The target is the catalytic subunit of molybdopterin synthase from Caldisericota, an enzyme of molybdenum cofactor biosynthesis.

Target sequence: MVKLTKDKINEFELTELLRNDEAGSIVVFLGEPRKGSLDGNVSSIEYTAYEEMAVQELKKIEEEAKKREGILNVIIVHRLGDIPLKETSLFVGVSSRHREEGFETAKWIIEEVKKVVPIWKEIKYEGNRNS

Starting binder, a helical miniprotein of 85 residues: GESVEEAKEIASELIKEGRFDDLAARLPYYGDSLVYHILSGLLIAFEKEKNPERKREILDFMERILEERPSDAFALAREIVEKLR

A model of the two together, with the target as the first chain:
């Protein structure tokens, strides 16, 4: 399952969708906005995309991930809009027969999403609304 | 990452300054991934733009890019742009 949404991600609900009778492993990665090391108070990160084009790239990543030996279910959900600290911007979930392929595949998905999916980010600071 | 940020800069420059001929000279050296991200950025700008003449300008830029780069990698972008006419 791949999805772009403006809604808050429900990580528990998505994790339940990963369960499989043949799965010995579920790996979940949560990407969240964080403070930068040198700049002022980060309040949020805005994510934007042209949804059709971004969804196409997410689907390609899902299809490649599902071809891997031992991979059962794959979920990739990216939240769009203004996302505050401590809220999930990216959910990547992999259920697999064994943990090794689960960890390897989750890492590969995260790297591919950041590399090829056309989702833009803009860091927002307290008191700064125009960027 | 870097490909996405580079595309954002190129699309923004093109929209602000309208210098497509400078972009056209660079297009043959860009990979499909970078060109795809440039088109994505121009589509975002097209949706945000309220001035009809500016919207038409952005659409023209996308059409010219797609004419210069007739790869199947851009089939979805071409389909979207055709619907915007």
């Amino acid at each position: 399952m791949v999805k772009l949404t403006k809604d808050k991600i429900n990580e528990f609900e998505l994790t339940e969708l990963l369960r499989n009778d043949e799965a010995g492993s579920i790996v979940v990665f949560l990407g969240e906005p964080r403070k930068g090391s040198l700049d002022g108070n980060v309040s949020s990160i805005e994510y934007t995309a042209y949804e059709e084009m971004a969804v196409q790239e997410l689907k390609k990543i899902e299809e490649e991930a599902k071809k891997r030996e031992g991979i059962l279910n794959v979920i990739i959900v990216h939240r769009l809009g203004d996302i505050p600290l401590k809220e999930t911007s990216l959910f990547v979930g992999v259920s697999s027969r064994h943990r090794e392929e689960g960890f390897e595949t989750a890492k590969w998905i995260i790297e591919e999403v950041k590399k090829v999916v056309p989702i833009w980010k803009e860091i927002k600071y307290e008191g700064n609304r125009n960027s | 990452g870097e490909s996405v940020e580079e595309a954002k800069e190129i699309a923004s420059e093109l929209i602000k300054e309208g210098r497509f001929d400078d972009l056209a000279a660079r297009l043959p050296y860009y990979g499909d991934s970078l060109v795809y991200h440039i088109l994505s950025g121009l589509l975002i700008a097209f949706e945000k733009e309220k001035n009809p003449e500016r919207k038409r300008e952005i659409l023209d830029f996308m059409e010219r890019i797609l004419e210069e780069r007739p790869s199947d990698a851009f089939a979805l972008a071409r389909e979207i742009v055709e619907k915007l006419r």

The target's site joins two stretches, T48 to E57 and K114 to E122, where Y50, M53, V116, P118 and W120 offer nonpolar surface among polar and charged neighbors. All structures and effects here come from a structural model and, though plausible, are unverified by experiment. Each variant makes swaps in the current lead, the best binder so far, which is initially the starting design.

What does S12K do at a helix 1 position with no steady target contact? It is predicted to be neutral and is not kept. The lysine also finds no lasting partner, which may explain the indifference.

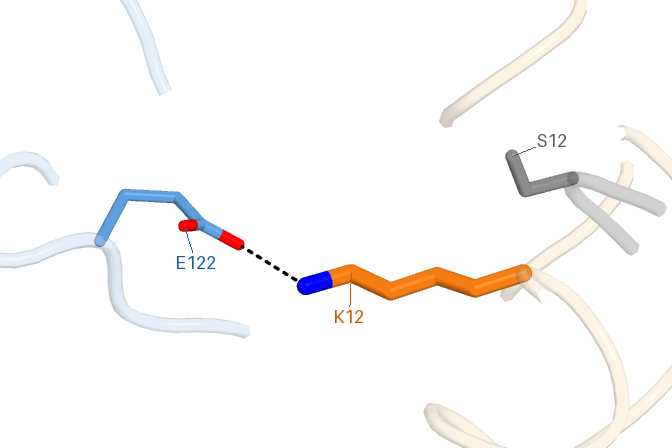
S12K is shown with target E122, with the old side chain gray, the new one orange and the target blue. Throughout, dashed lines are the polar contacts of just the one model drawn; the discussion ignores those that don't recur across predictions.

How does R54K fare, replacing a helix 4 arginine that does not engage the target? The calculation has no preference, so the current lead stands. Lysine keeps the charge and likewise stays off the interface.

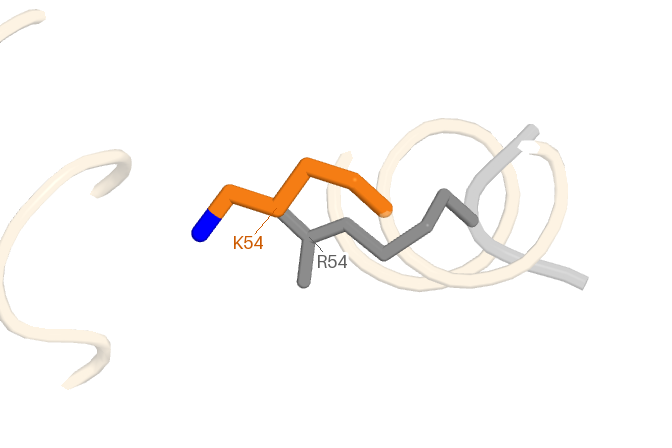
R54K is shown with no target residue near enough to draw.

What follows from G1Y/V4W/A7L/L43H, given that G1 has no partner, V4 and A7 meet target W120, and L43 meets target Y50? The variant is a far poorer predicted binder and cannot be placed reliably. Larger side chains may crowd target W120, but no single swap can be blamed.

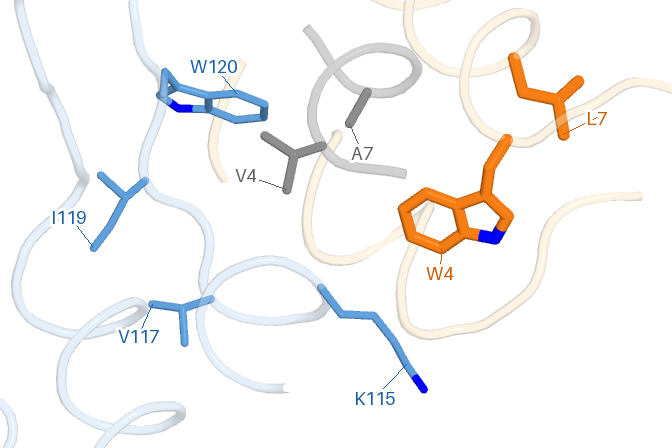
V4W and A7L are overlaid on the earlier pose with target K115, V117, I119 and W120.

Binder V4 touches target W120, E5 grazes target K121, L43 meets target Y50, and L76 lies against target E52, M53 and Q56. What does V4E/E5D/L43Q/L76V do? The predicted effect is strongly negative, with no dependable docking geometry. Making nonpolar contact residues polar or smaller probably sacrifices buried surface.

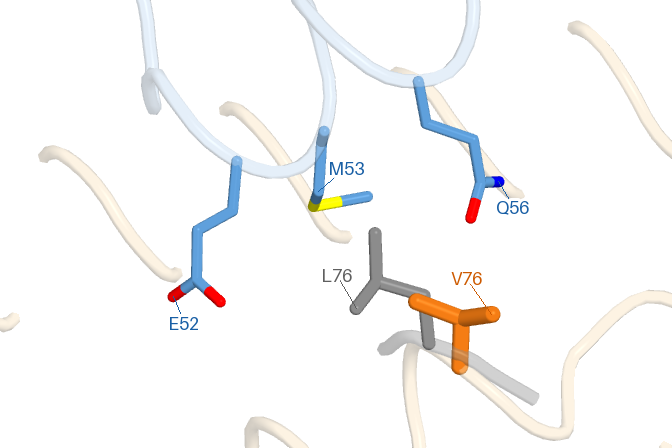
L76V is overlaid on the earlier pose with target E52, M53 and Q56.

How does Y36N/S40R/L43F/I80N compare? Y36 contacts target M53, E57 and P118 and hydrogen-bonds to target Q56 and the M53 backbone, while S40, L43 and I80 together cover target Y50, E52, M53 and P118. The calculation heavily disfavors the variant and leaves its placement uncertain. The asparagines plausibly give up packing, and arginine may not fit the serine's space.

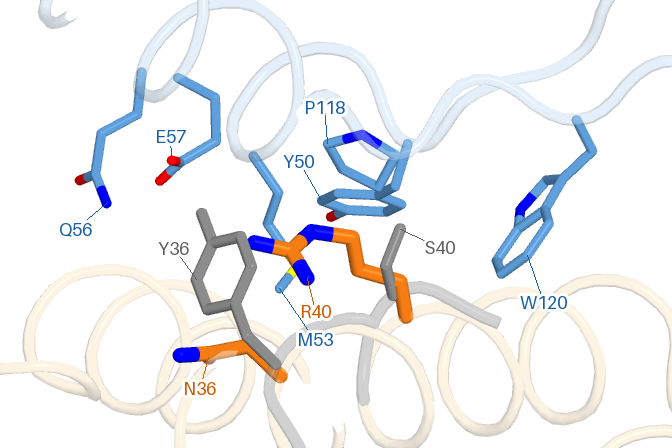
S40R and Y36N are overlaid on the earlier pose with target M53, Q56, E57 and P118.

What comes of L66F, at a helix 4 leucine outside the interface? This is a far better predicted binder and becomes the current lead. F66 stays off the target, yet binder K16 gains a salt bridge to target E122, and Y36 and S40 hydrogen-bond to target E57 and W120, respectively. Earlier hydrogen bonds from binder Y36 and H37 disappear. The ring may adjust packing between the binder's helices, though its contacts offer no direct explanation.

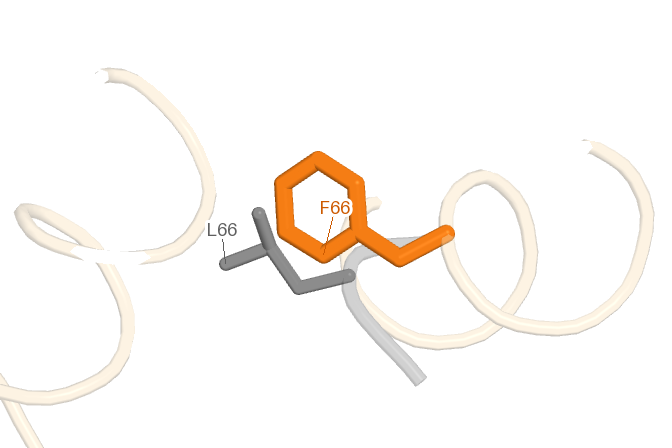
L66F is shown with no target residue within drawing range.

E13 has no partner, H37 now contacts target P118 and W120, S40 target M53, P118 and W120, and L76 target M53 and Q56. What is the effect of E13R/H37Q/S40A/L76F? The set is predicted to be neutral and is dropped. Q37 hydrogen-bonds to the target's K115 backbone and F76 reaches target E52, but A40 loses the hydrogen bond to target W120. Gains and losses may cancel.

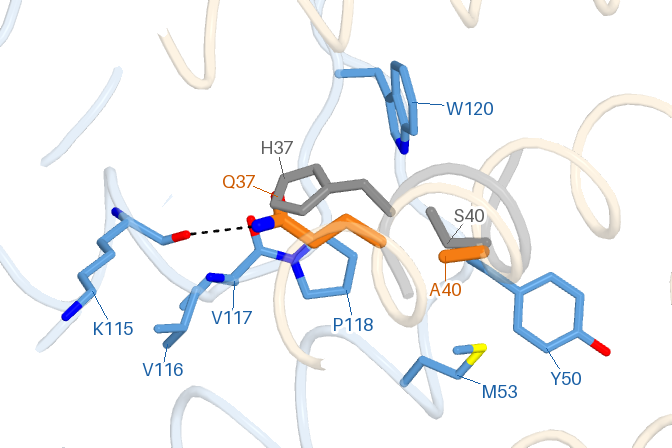
H37Q and S40A are shown with target M53, K115, V116, P118 and W120.

And L76Y alone, where the helix 5 leucine rests against target M53 and Q56? It is predicted to be strongly deleterious. Tyrosine hydrogen-bonds to target E52 and Q56, but binder Y36 leaves target P118 and S40 loses its bond to target W120. Since phenylalanine is tolerated here alongside other swaps, accommodating the hydroxyl may be what shifts the interface.

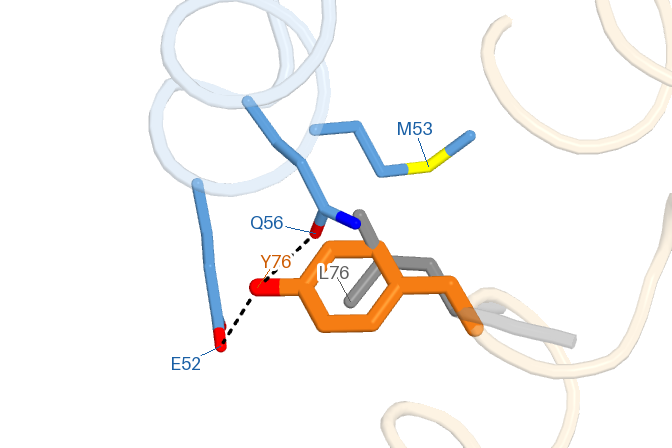
L76Y is shown with target E52, M53 and Q56.

In the current lead, S12 lies against target W120. What happens with S12T? The result is a much poorer predicted binder. Threonine only brushes that ring, and its branched side chain may sit badly in the helix, though the contacts hardly explain so large an effect.

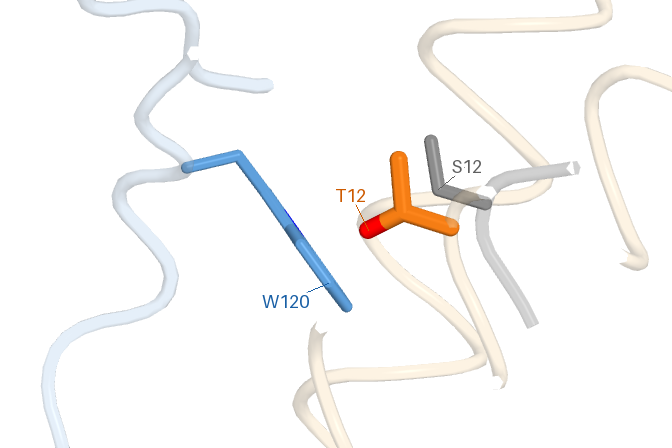
S12T is shown with target W120.

H37, on helix 3, touches target P118 and W120 and hydrogen-bonds to the latter through its own backbone. How does H37I fare? The predicted effect is positive, and the swap joins L66F in the current lead. Isoleucine covers target V116, P118 and W120, a nonpolar patch that probably suits it better than histidine. Binder K8 gains a hydrogen bond to the target's I119 backbone and Y36 returns to its original bonds, while the salt bridge from binder K16 goes.

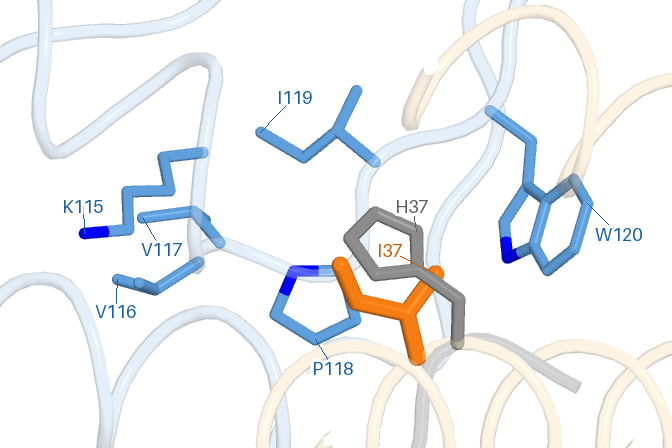
H37I is shown with target K115 through W120.

What about I37F/S40D/I44V/I80V? I37 covers that patch, S40 meets target M53, P118 and W120, I44 target A49 and Y50, and I80 target Y50 and M53. The variant is strongly disfavored by the calculation, which finds no trustworthy complex. Aspartate may bury a charge while the valines thin the packing, but these effects cannot be separated.

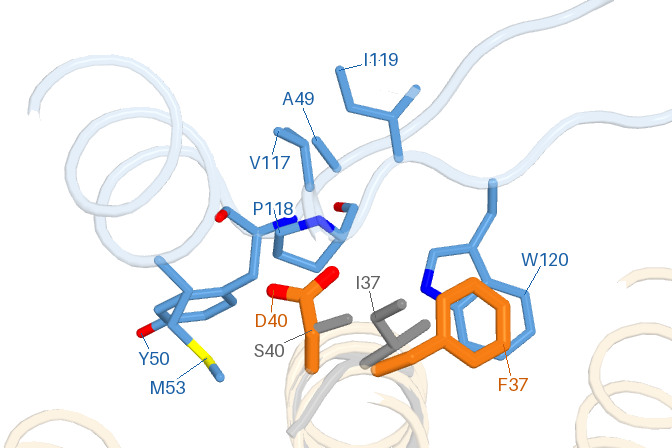
I37F and S40D are overlaid on the earlier pose with target Y50, M53, P118 and W120.

Does K83R matter, at a helix 5 lysine with no regular target partner? The predicted effect is negligible, so lysine stays. Arginine forms a salt bridge with target E52, but exposed charge pairs often gain little over hydration, as may be the case here.

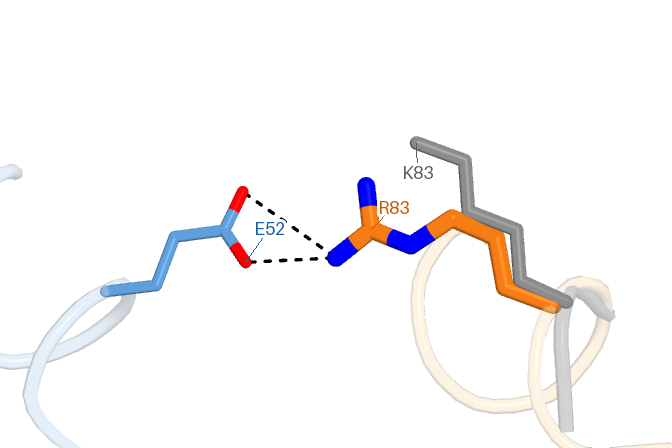
K83R is shown with target E52.

I37 contacts target V116, P118 and W120, L39 skims target M53, E47 meets target Y50, and L76 target E52, M53 and Q56. Where does I37Y/L39V/E47G/L76K rank? It is a far poorer predicted binder. Y37 hydrogen-bonds to the target's I119 backbone and K76 pairs with target E52, but they give up target V116 and M53, respectively, and V39 and G47 make no steady contact. Lost packing and a helix-loosening glycine may outweigh the polar gains.

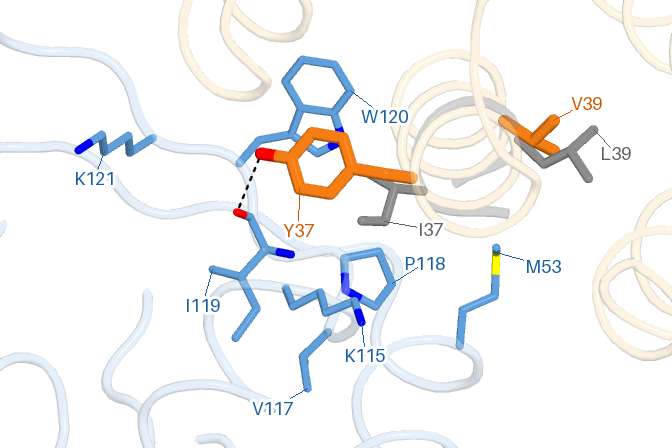
I37Y and L39V are shown with target M53, P118, I119 and W120.

What does S12K/L34M/I44L/A73K do, when S12 touches target W120, I44 touches target A49 and Y50, and L34 and A73 lack target contacts? It is predicted to be beneficial, and all four swaps enter the current lead. K12 keeps target W120 and hydrogen-bonds to the target's K121 backbone, while L44 extends to target T48 and W120. M34 and K73 remain off the interface. The added contacts are a likely cause, although no swap is isolated and S12K alone is neutral in the starting design.

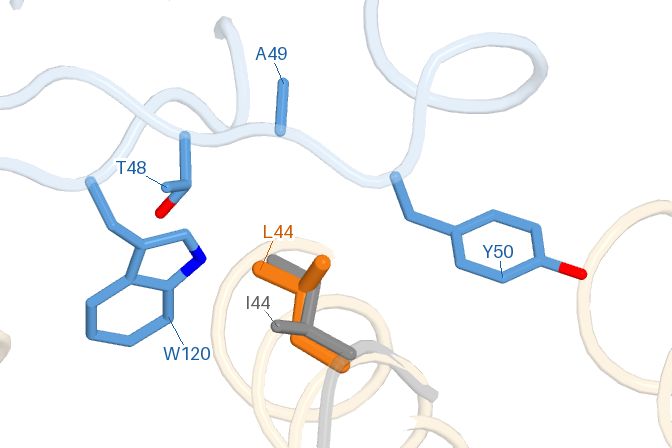
I44L is shown with target T48, A49, Y50 and W120.

What is expected of E9Y, where a helix 1 glutamate just reaches target K121? The calculation neither favors nor disfavors it, and it is left out. Tyrosine finds no steady partner, suggesting a peripheral position, and a new salt bridge from binder K12 to target E122 brings no evident advantage.

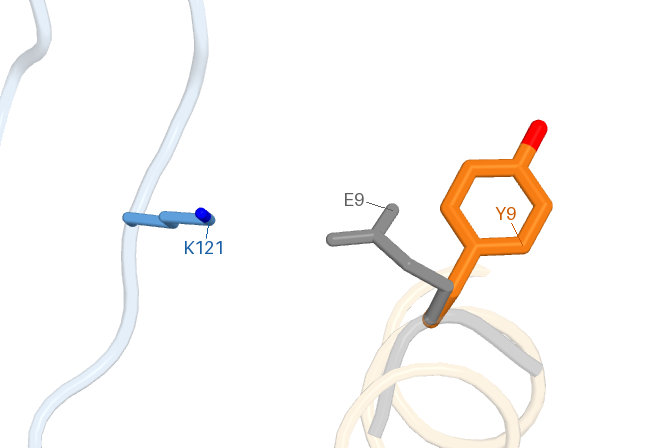
E9Y is shown with target K121.

Binder L43, L44 and E47 all contact target Y50, and L76 covers target E52, M53 and Q56. How does L43G/L44F/E47F/L76K perform? The predicted effect is sharply negative, and the binder's position becomes uncertain. Glycine removes a side chain beside target Y50, and the new rings may be too bulky to compensate.

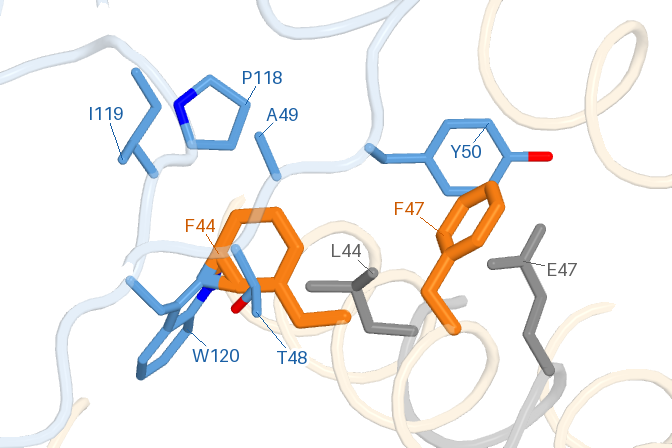
L44F and E47F are overlaid on the earlier pose with target T48, A49, Y50 and W120.

What does L43K do alone, replacing a leucine that leans on target Y50? It is predicted to be highly deleterious. Lysine still touches the ring, but binder E47 no longer does. The new charge may draw that glutamate away, while offering a poorer nonpolar surface than leucine.

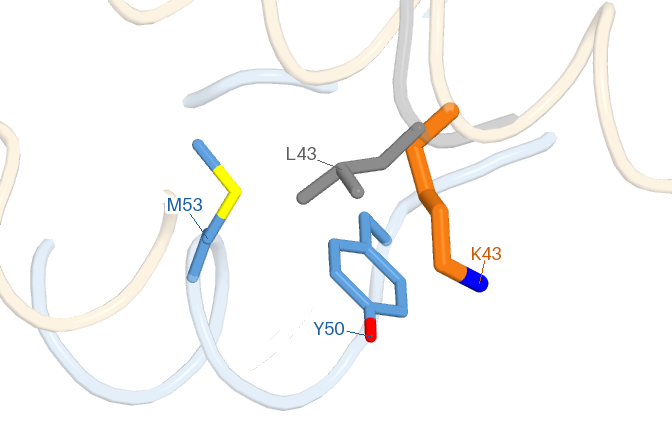
L43K is shown with target Y50 and M53.

The best design overall carries S12K/L34M/H37I/I44L/L66F/A73K and is a far better predicted binder than the start, with a confidently modelled interface.

Final sequence: GESVEEAKEIAKELIKEGRFDDLAARLPYYGDSMVYIILSGLLLAFEKEKNPERKREILDFMERIFEERPSDKFALAREIVEKLR

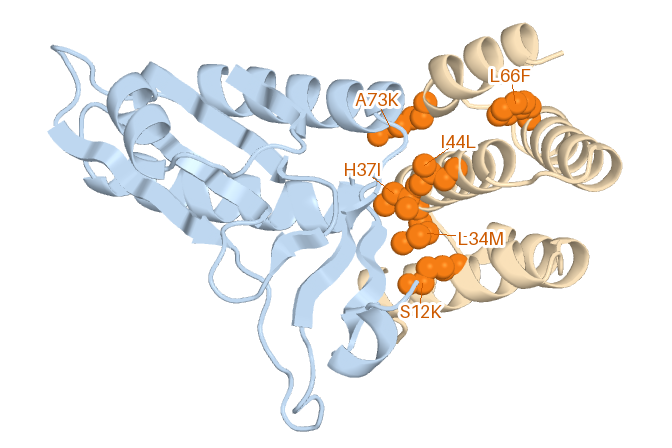
The final complex shows the target in pale blue and the binder in pale orange, with side chains changed from the start as orange spheres.

The predictions favor a largely nonpolar face centered on binder helix 3. Aromatic Y36 spans target M53, Q56, E57 and P118, aliphatic I37 covers target V116, P118 and W120, and small S40 hydrogen-bonds to target W120. Binder L43, L44 and E47 gather around target Y50. On one flank, aliphatic L76 and I80 cover target M53 and its neighbors; on the other, the long lysines K8 and K12 lie against target W120 and bond to the nearby backbone. Away from the interface, phenylalanine is strongly favored at binder position 66.

The calculation disfavors lysine at binder position 43, tyrosine at 76 and threonine at 12, along with combinations that put a charge at 40 or glycine in helix 3. Extra hydrogen bonds and salt bridges do not by themselves make a better predicted binder, particularly when nonpolar packing is lost in exchange.